The target was ribosome-binding factor A from Pseudomonadota.

Target sequence: MPGIDRVRRVSELVRRQVSHFILRELADEGLGIVSVTAVDMSRDLRQATVYVSSLARGPDIENLLLVLEENVPAVRRHLARALQLRRVPHLAFRYDESVERGQRLTKMIDELGLDQNMNDGA

Starting nanobody, numbered sequentially along the chain: ELQLVESGGGLVQAGGSLTVSCAASGRPLRAFSNGWSRQAPGKERELVAVIGVFGSTDYADTVKGRFTISRDNAKNTLYLQMNSLKPEDTAMYYCAAKYLKRGEWEYWGQGTQVTVSG

Here is the predicted structure of the unmutated complex.
Amino acid sequence: MPGIDRVRRVSELVRRQVSHFILRELADEGLGIVSVTAVDMSRDLRQATVYVSSLARGPDIENLLLVLEENVPAVRRHLARALQLRRVPHLAFRYDESVERGQRLTKMIDELGLDQNMNDGA
Amino acid sequence: ELQLVESGGGLVQAGGSLTVSCAASGRPLRAFSNGWSRQAPGKERELVAVIGVFGSTDYADTVKGRFTISRDNAKNTLYLQMNSLKPEDTAMYYCAAKYLKRGEWEYWGQGTQVTVSG
């Protein structure tokens, strides 16, 4: 059974390689900078959730996710070659809502006239 | 699975225009790089136009200024508008798709024949 340190190391390797793939494949496409903010790897190393954020604001988040999800086979081929894994994890892409969540909370606070930090739920 | 079917080929006079279409099914075409290639008898297949996932286009020098690639995302259909046609444009035209800009062309249609007379 893989230990927690191995899961963390593989997660970081996946994060770096997916970041490199995105930069190489989406550079100069007019979407702005796309970052991989986290990889949530299962303990058996068979599943990975890849969180992405766009540093440029835009209406293209849904299109970015569609492009990434439809191109999972290409991402997995890149991982296989780069990491020489016996089994490449299944990938899912999600948008990192922590930036958007912070913006929503700020907007809600402004609209309610509240000043200050609210208790963060989750 | 992404499937591609071309249509709209035919016989056209030199100097004329023709639009060929590629209907895609199974997956959204806009999530892939798409392109048109052509093959004349006895010649190698030649890439003539490419459209990227966010709409950037590129053309072979032999067709630049005469051909226009476009995509209708709502209809899941790729087009090639061919103007100022010449006899040397006579070929079987193939629709193709690949994973992003650096992938191999993995999905191909069966082709549609364009014949330019005169």

All structures and outcomes here were computed predictions, not measurements, and real binding may differ.

The first variant carried R102A in the binder's CDR3 loop. R102 had rested against target R24 and E25 and hydrogen-bonded with both, its positive charge close to that of R24. With R102A in place, the binder was predicted to underperform the starting design. The alanine could not be placed reliably, but it was probably too short to preserve the packing.

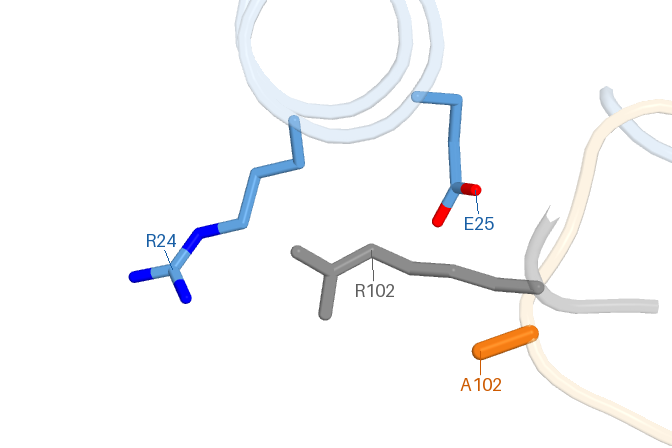
Binder R102A near target R24 and E25, with the old side chain gray, the new one orange and target residues blue. Each close-up shows one of several predicted models, with close polar atoms joined by dashes; only those that persist from model to model count as bonds in the text.

In CDR1, R27Y replaced an arginine that formed a salt bridge with target E70 and a hydrogen bond to its backbone. The substitution appeared strongly unfavorable to predicted binding. No dependable arrangement of the complex emerged, plausibly because a neutral tyrosine could not supply the charge pairing.

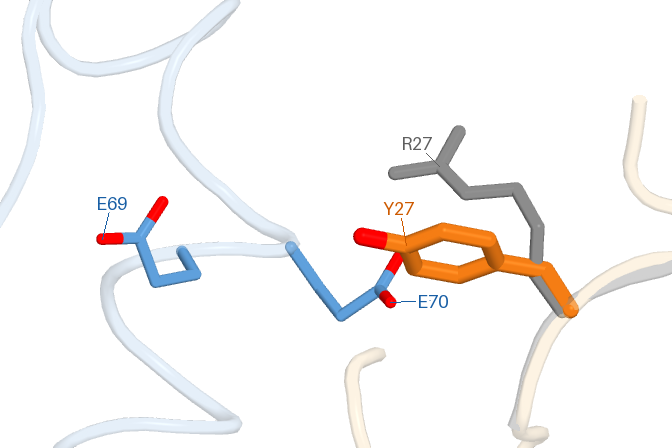
R27Y overlaid on the earlier pose, with target E69 and E70.

Y99R changed a CDR3 tyrosine that lay against the helical target residues N71, P73, A74 and R77. The modelled complex was likely much looser than with the starting design. Its geometry was uncertain, though a flexible, charged chain may have been a poor replacement for a flat ring on this surface.

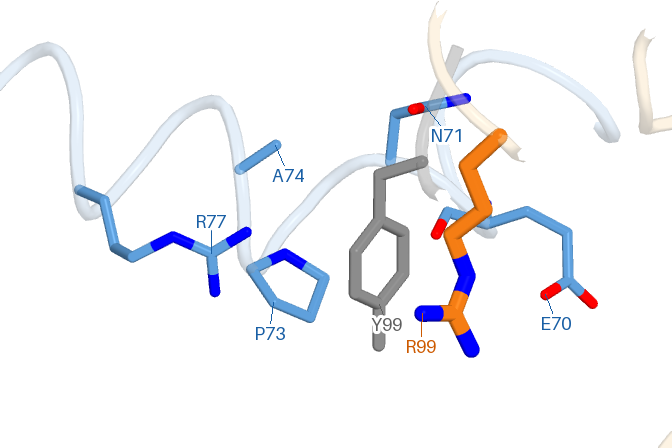
Y99R with target E70, N71, P73, A74 and R77.

K101D reversed a charge in CDR3. The lysine had leaned on target E25, hydrogen-bonded to it through its own backbone, and bonded to the backbone of target A27. With K101D, the binder was expected to fall far short of the starting design. New contacts could not be assigned, but target E25, D28 and E29 made this an acidic stretch that would probably repel aspartate.

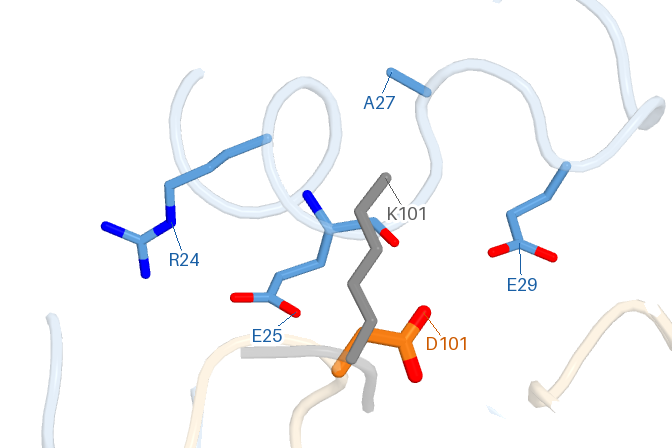
K101D overlaid on the earlier pose, with target R24, E25, A27 and E29.

In CDR2, V53T exchanged a methyl group for a hydroxyl on a residue that packed against target V67. This seemed favorable to predicted binding, and the variant became the best design so far. The threonine only grazed V67, and binder F54 lost contact with target N63. These changes did not explain the gain.

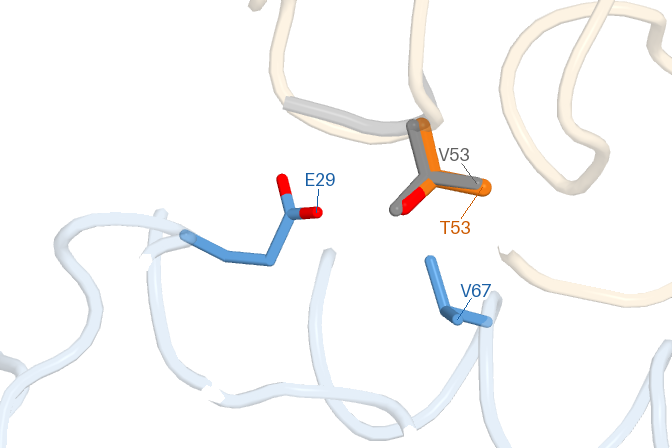
V53T with target E29 and V67.

Y99R was then made in the design carrying T53, where the tyrosine touched target N71, P73 and A74. The complex was predicted to be far looser than with the best design so far. The arginine lay against target E70 and N71 and hydrogen-bonded to the E70 backbone, leaving P73 and A74 behind.

CDR1 shifted too. Binder R27 traded its own bond to that backbone for packing against E70, binder P28 and A31 came away from E70, and binder R30 gained packing and a backbone hydrogen bond with target N63. The new arginine may thus have competed with CDR1 for E70.

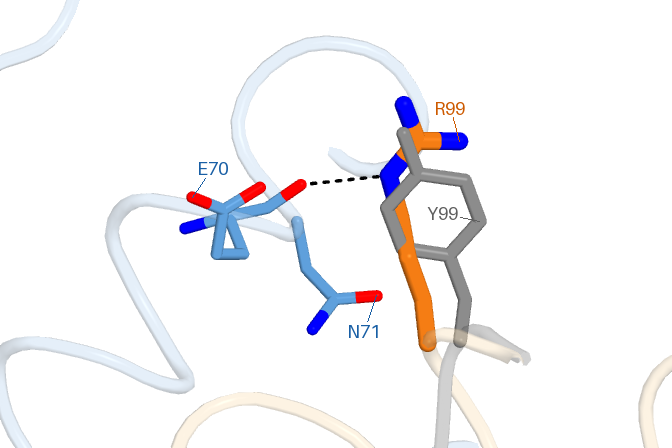
Y99R with target E70 and N71, the earlier binder overlaid on the new pose.

L100K altered a CDR3 leucine that sat against target F21, E25 and N71 and made a backbone hydrogen bond to N71. With lysine there, the binder was computed to perform far below the best design so far. Its placement was unresolved; a likely cost was putting a charge where a hydrophobic side chain had met the F21 ring.

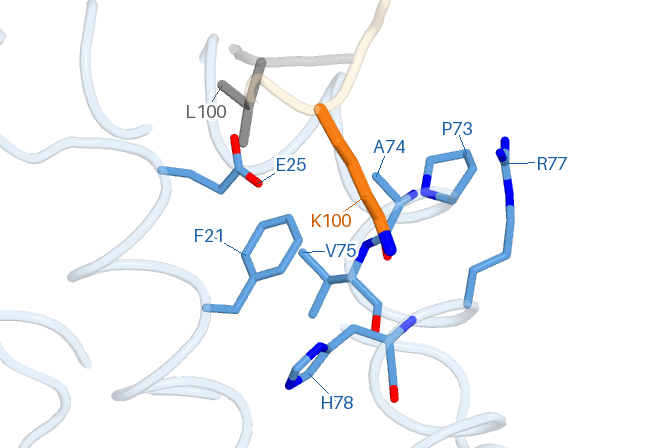
L100K overlaid on the earlier pose, with target residues including F21, E25, A74 and R77.

Y99W enlarged the binder's aromatic side chain over target N71, P73 and A74. In the prediction, this appeared highly unfavorable to binding. No trustworthy pose resulted. Aromatic character alone was apparently insufficient, and the size or hydroxyl of tyrosine may have mattered.

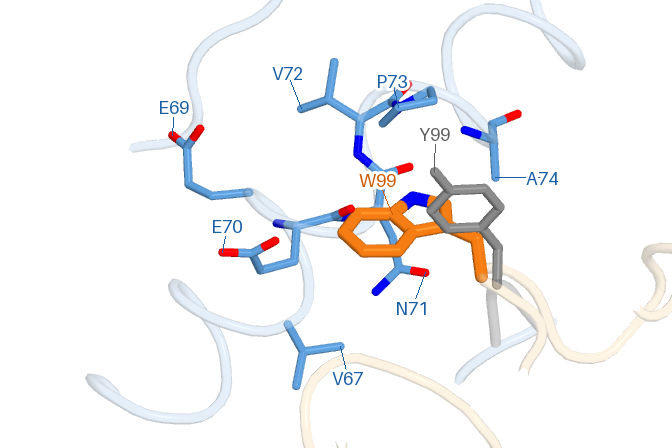
Y99W overlaid on the earlier pose, with target residues including E70, N71, P73 and A74.

R30I replaced a CDR1 arginine that lay against target L66. The modelled complex was likely much looser than with the best design so far, and the isoleucine's contacts remained unclear. Although L66 was a hydrophobic partner, a side chain branched near the backbone may have lacked the reach or flexibility of arginine.

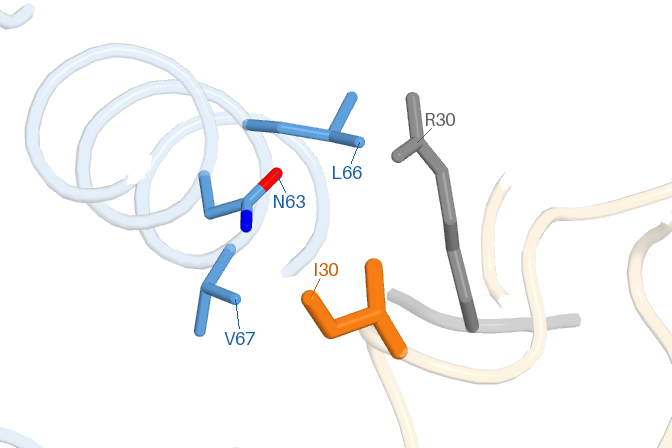
R30I with target N63, L66 and V67.

R102I returned to the binder arginine that packed against target R24 and E25 and bonded to the R24 backbone. With isoleucine in place, the binder was predicted to outperform the best design so far, and I102 was kept alongside T53. The bond to R24 disappeared, while the packing and the backbone hydrogen bond to E25 survived. Isoleucine probably relieved the repulsion between the arginines while retaining bulk that alanine had lacked.

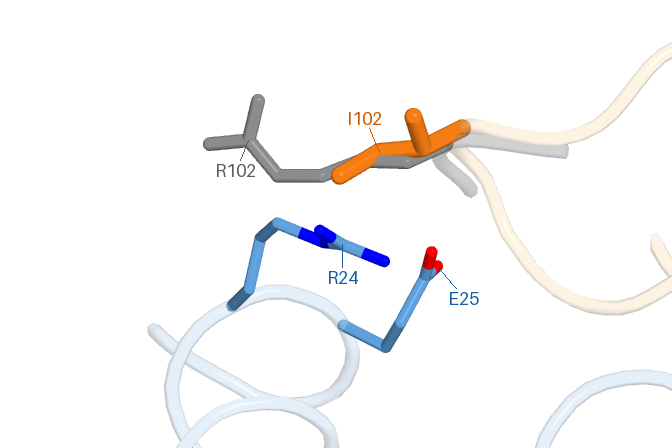
R102I with target R24 and E25.

A31Q lengthened a CDR1 residue that touched target E70 and hydrogen-bonded through its backbone to target N71. The substitution seemed very unfavorable to modelled binding. The binder could not be positioned with confidence, perhaps because glutamine needed more room than this close backbone approach allowed.

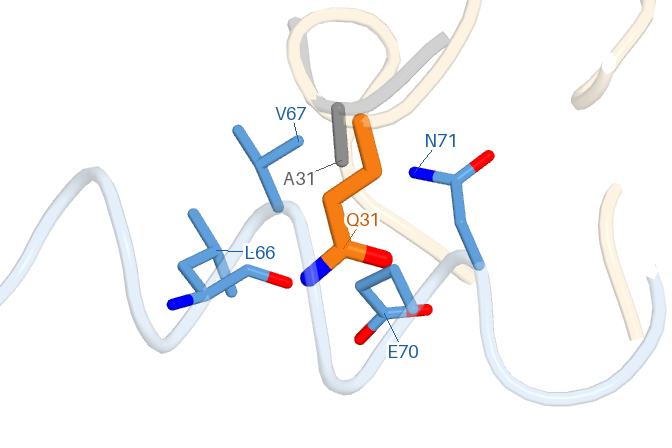
A31Q overlaid on the earlier pose, with target L66, V67, E70 and N71.

T53V restored the starting residue in CDR2, where threonine by then had no consistent target contact. The predicted complex was likely about as tight as with the best design so far, so T53 stayed. Valine again met target V67, binder L100 reached target L26, and binder K101 bonded to the backbone of target R24. The added contacts brought no evident benefit, and threonine's earlier advantage may have depended on the surrounding sequence.

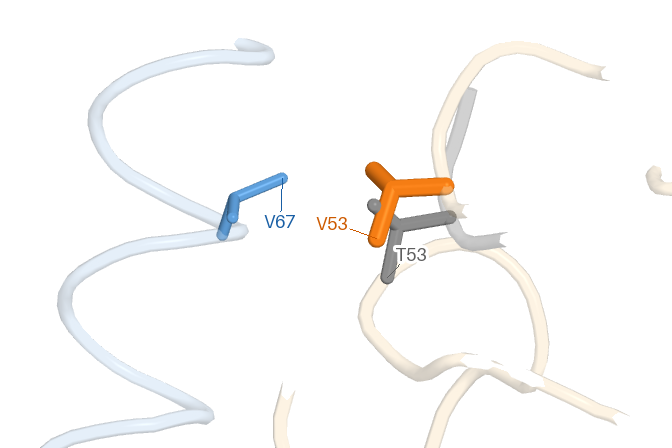
T53V with target V67.

L100R put arginine in place of the binder leucine that contacted target F21, E25 and N71. With this substitution, the binder was expected to trail the best design so far by a wide margin. There was no reliable structure to inspect, but the parallel with lysine suggested that the site beside F21 disfavored long, positive side chains despite the nearby E25.

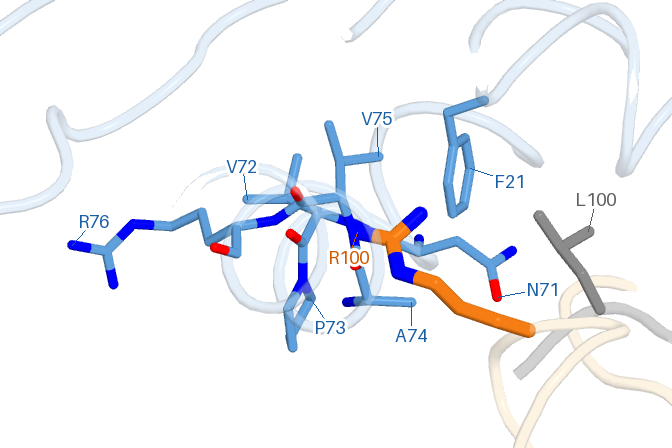
L100R overlaid on the earlier pose, with target residues including F21, N71 and A74.

Y99N exchanged the binder's ring over target N71, P73 and A74 for a small amide. This appeared strongly unfavorable to predicted binding and left the pose in doubt. Asparagine presumably could not span the helical surface that tyrosine had covered.

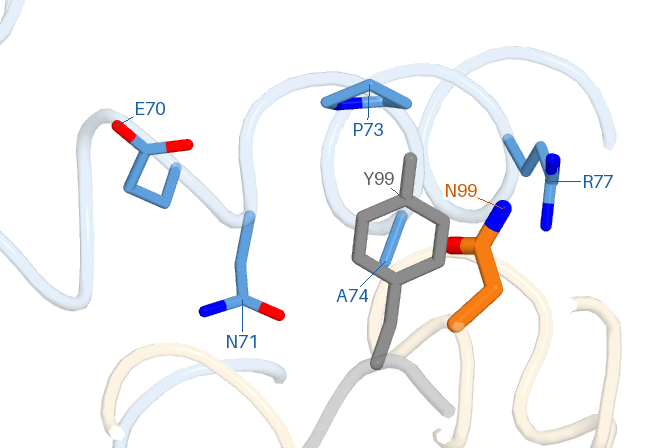
Y99N overlaid on the earlier pose, with target E70, N71, P73, A74 and R77.

G52Q added a side chain at a CDR2 glycine that made no lasting contact with the target. The computed complex was likely tighter than with the best design so far, and Q52 joined T53 and I102. The glutamine only brushed E29 in a target loop, hardly enough to explain the result. Replacing a flexible glycine might also have steadied CDR2.

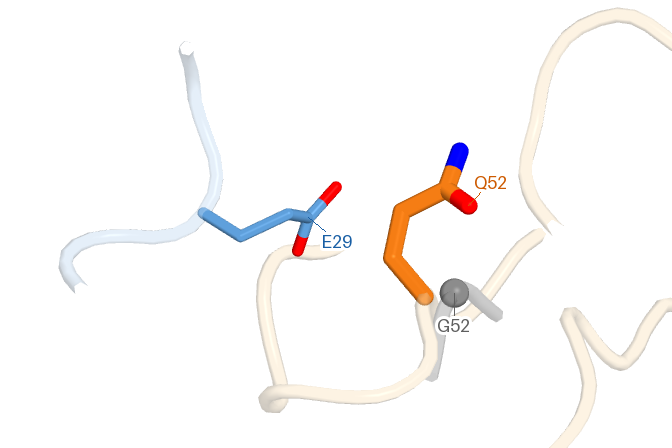
G52Q with target E29.

R30Y placed a ring where the binder's arginine rested on target L66. With R30Y in place, the binder was predicted to underperform the best design so far. Tyrosine still touched L66, so the contacts gave no clear reason. Together with R30I, the result suggested that arginine's charge or flexibility contributed something beyond packing.

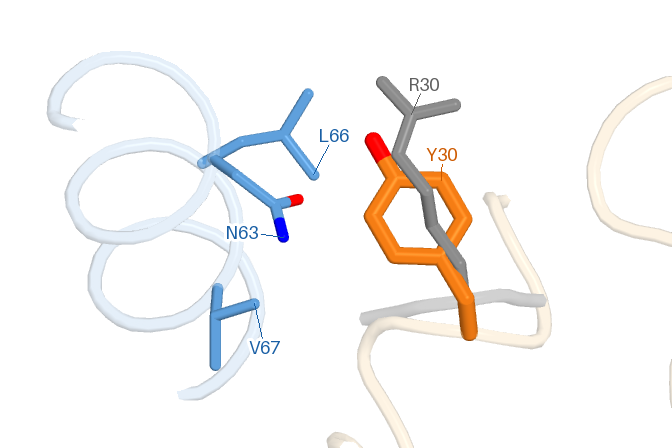
R30Y with target N63, L66 and V67.

I102L moved the branch point of the binder side chain lying against target R24 and E25. It seemed inconsequential for predicted binding, and I102 was retained. Leucine made the same packing contacts and the same backbone hydrogen bond to E25, suggesting that uncharged bulk mattered more here than exact shape.

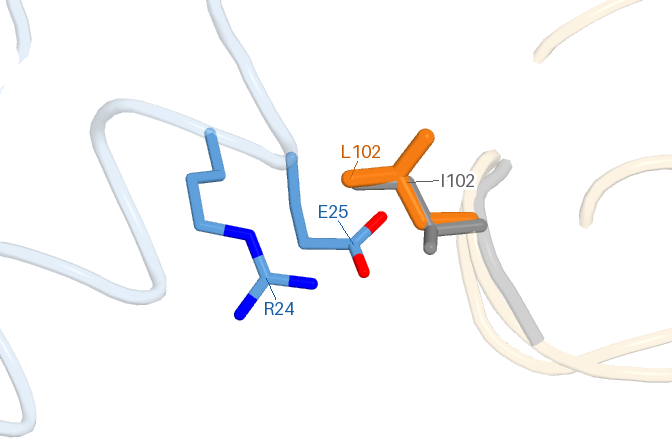
I102L with target R24 and E25.

L100K was tested in the binder carrying Q52, T53 and I102, where the leucine still met target F21, E25 and N71. The complex was predicted to be much looser than with the best design so far. Once more no pose could be trusted, and the gains elsewhere apparently did not offset the loss of leucine's hydrophobic packing.

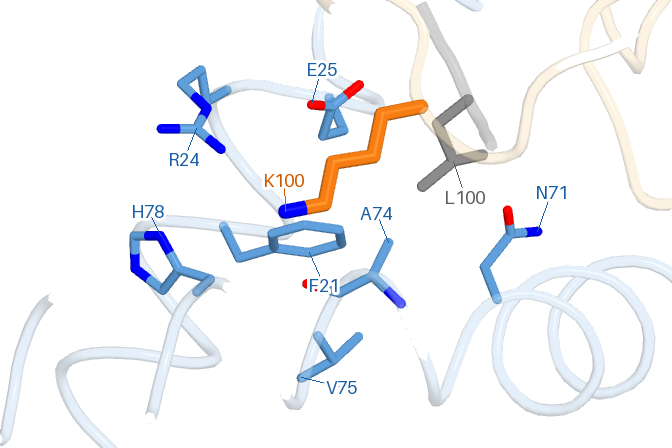
L100K overlaid on the earlier pose, with target residues including F21, E25 and N71.

The best design overall combined G52Q, V53T and R102I. It ranked far above the starting design in the predictions, and its interface was modelled with moderate confidence.

Final sequence: ELQLVESGGGLVQAGGSLTVSCAASGRPLRAFSNGWSRQAPGKERELVAVIQTFGSTDYADTVKGRFTISRDNAKNTLYLQMNSLKPEDTAMYYCAAKYLKIGEWEYWGQGTQVTVSG

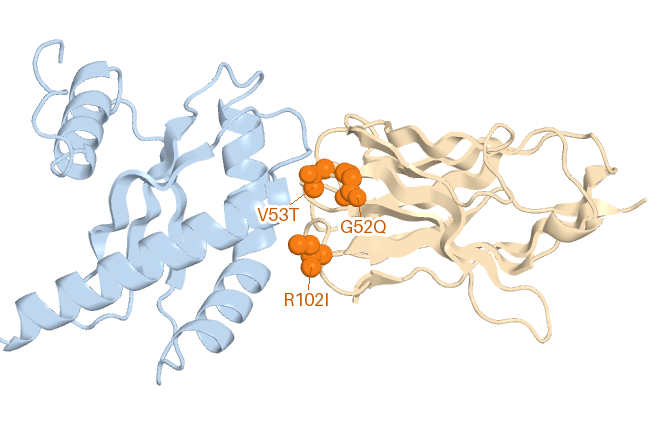
The final complex, with the target pale blue, the binder pale orange and side chains that differ from the start as orange spheres.

The predictions favored a binder whose CDR3 spanned the target's helical segments around F21 and N71. Binder position 99 did best with tyrosine against target N71, P73, A74 and R77, while arginine, tryptophan and asparagine were all far poorer. Binder position 100 favored leucine beside target F21 over either lysine or arginine. At binder position 101, lysine, which formed a salt bridge with target D28 in the final design, was much preferred to aspartate. Binder position 102 favored isoleucine or leucine beside target R24, with both arginine and the small alanine best avoided.

In the binder's CDR1, the predictions favored R27 paired with target E70, R30 rather than isoleucine or tyrosine against target L66, and the small A31 rather than glutamine next to target N71. In CDR2, Q52 was preferred to glycine, while threonine at position 53 beat or matched valine depending on the background. Binder P28 against target L66 and E70, binder F54 against target E29, L31 and V67, and the salt bridge from binder E106 to target R77 completed the modelled interface, although no substitution tested their importance.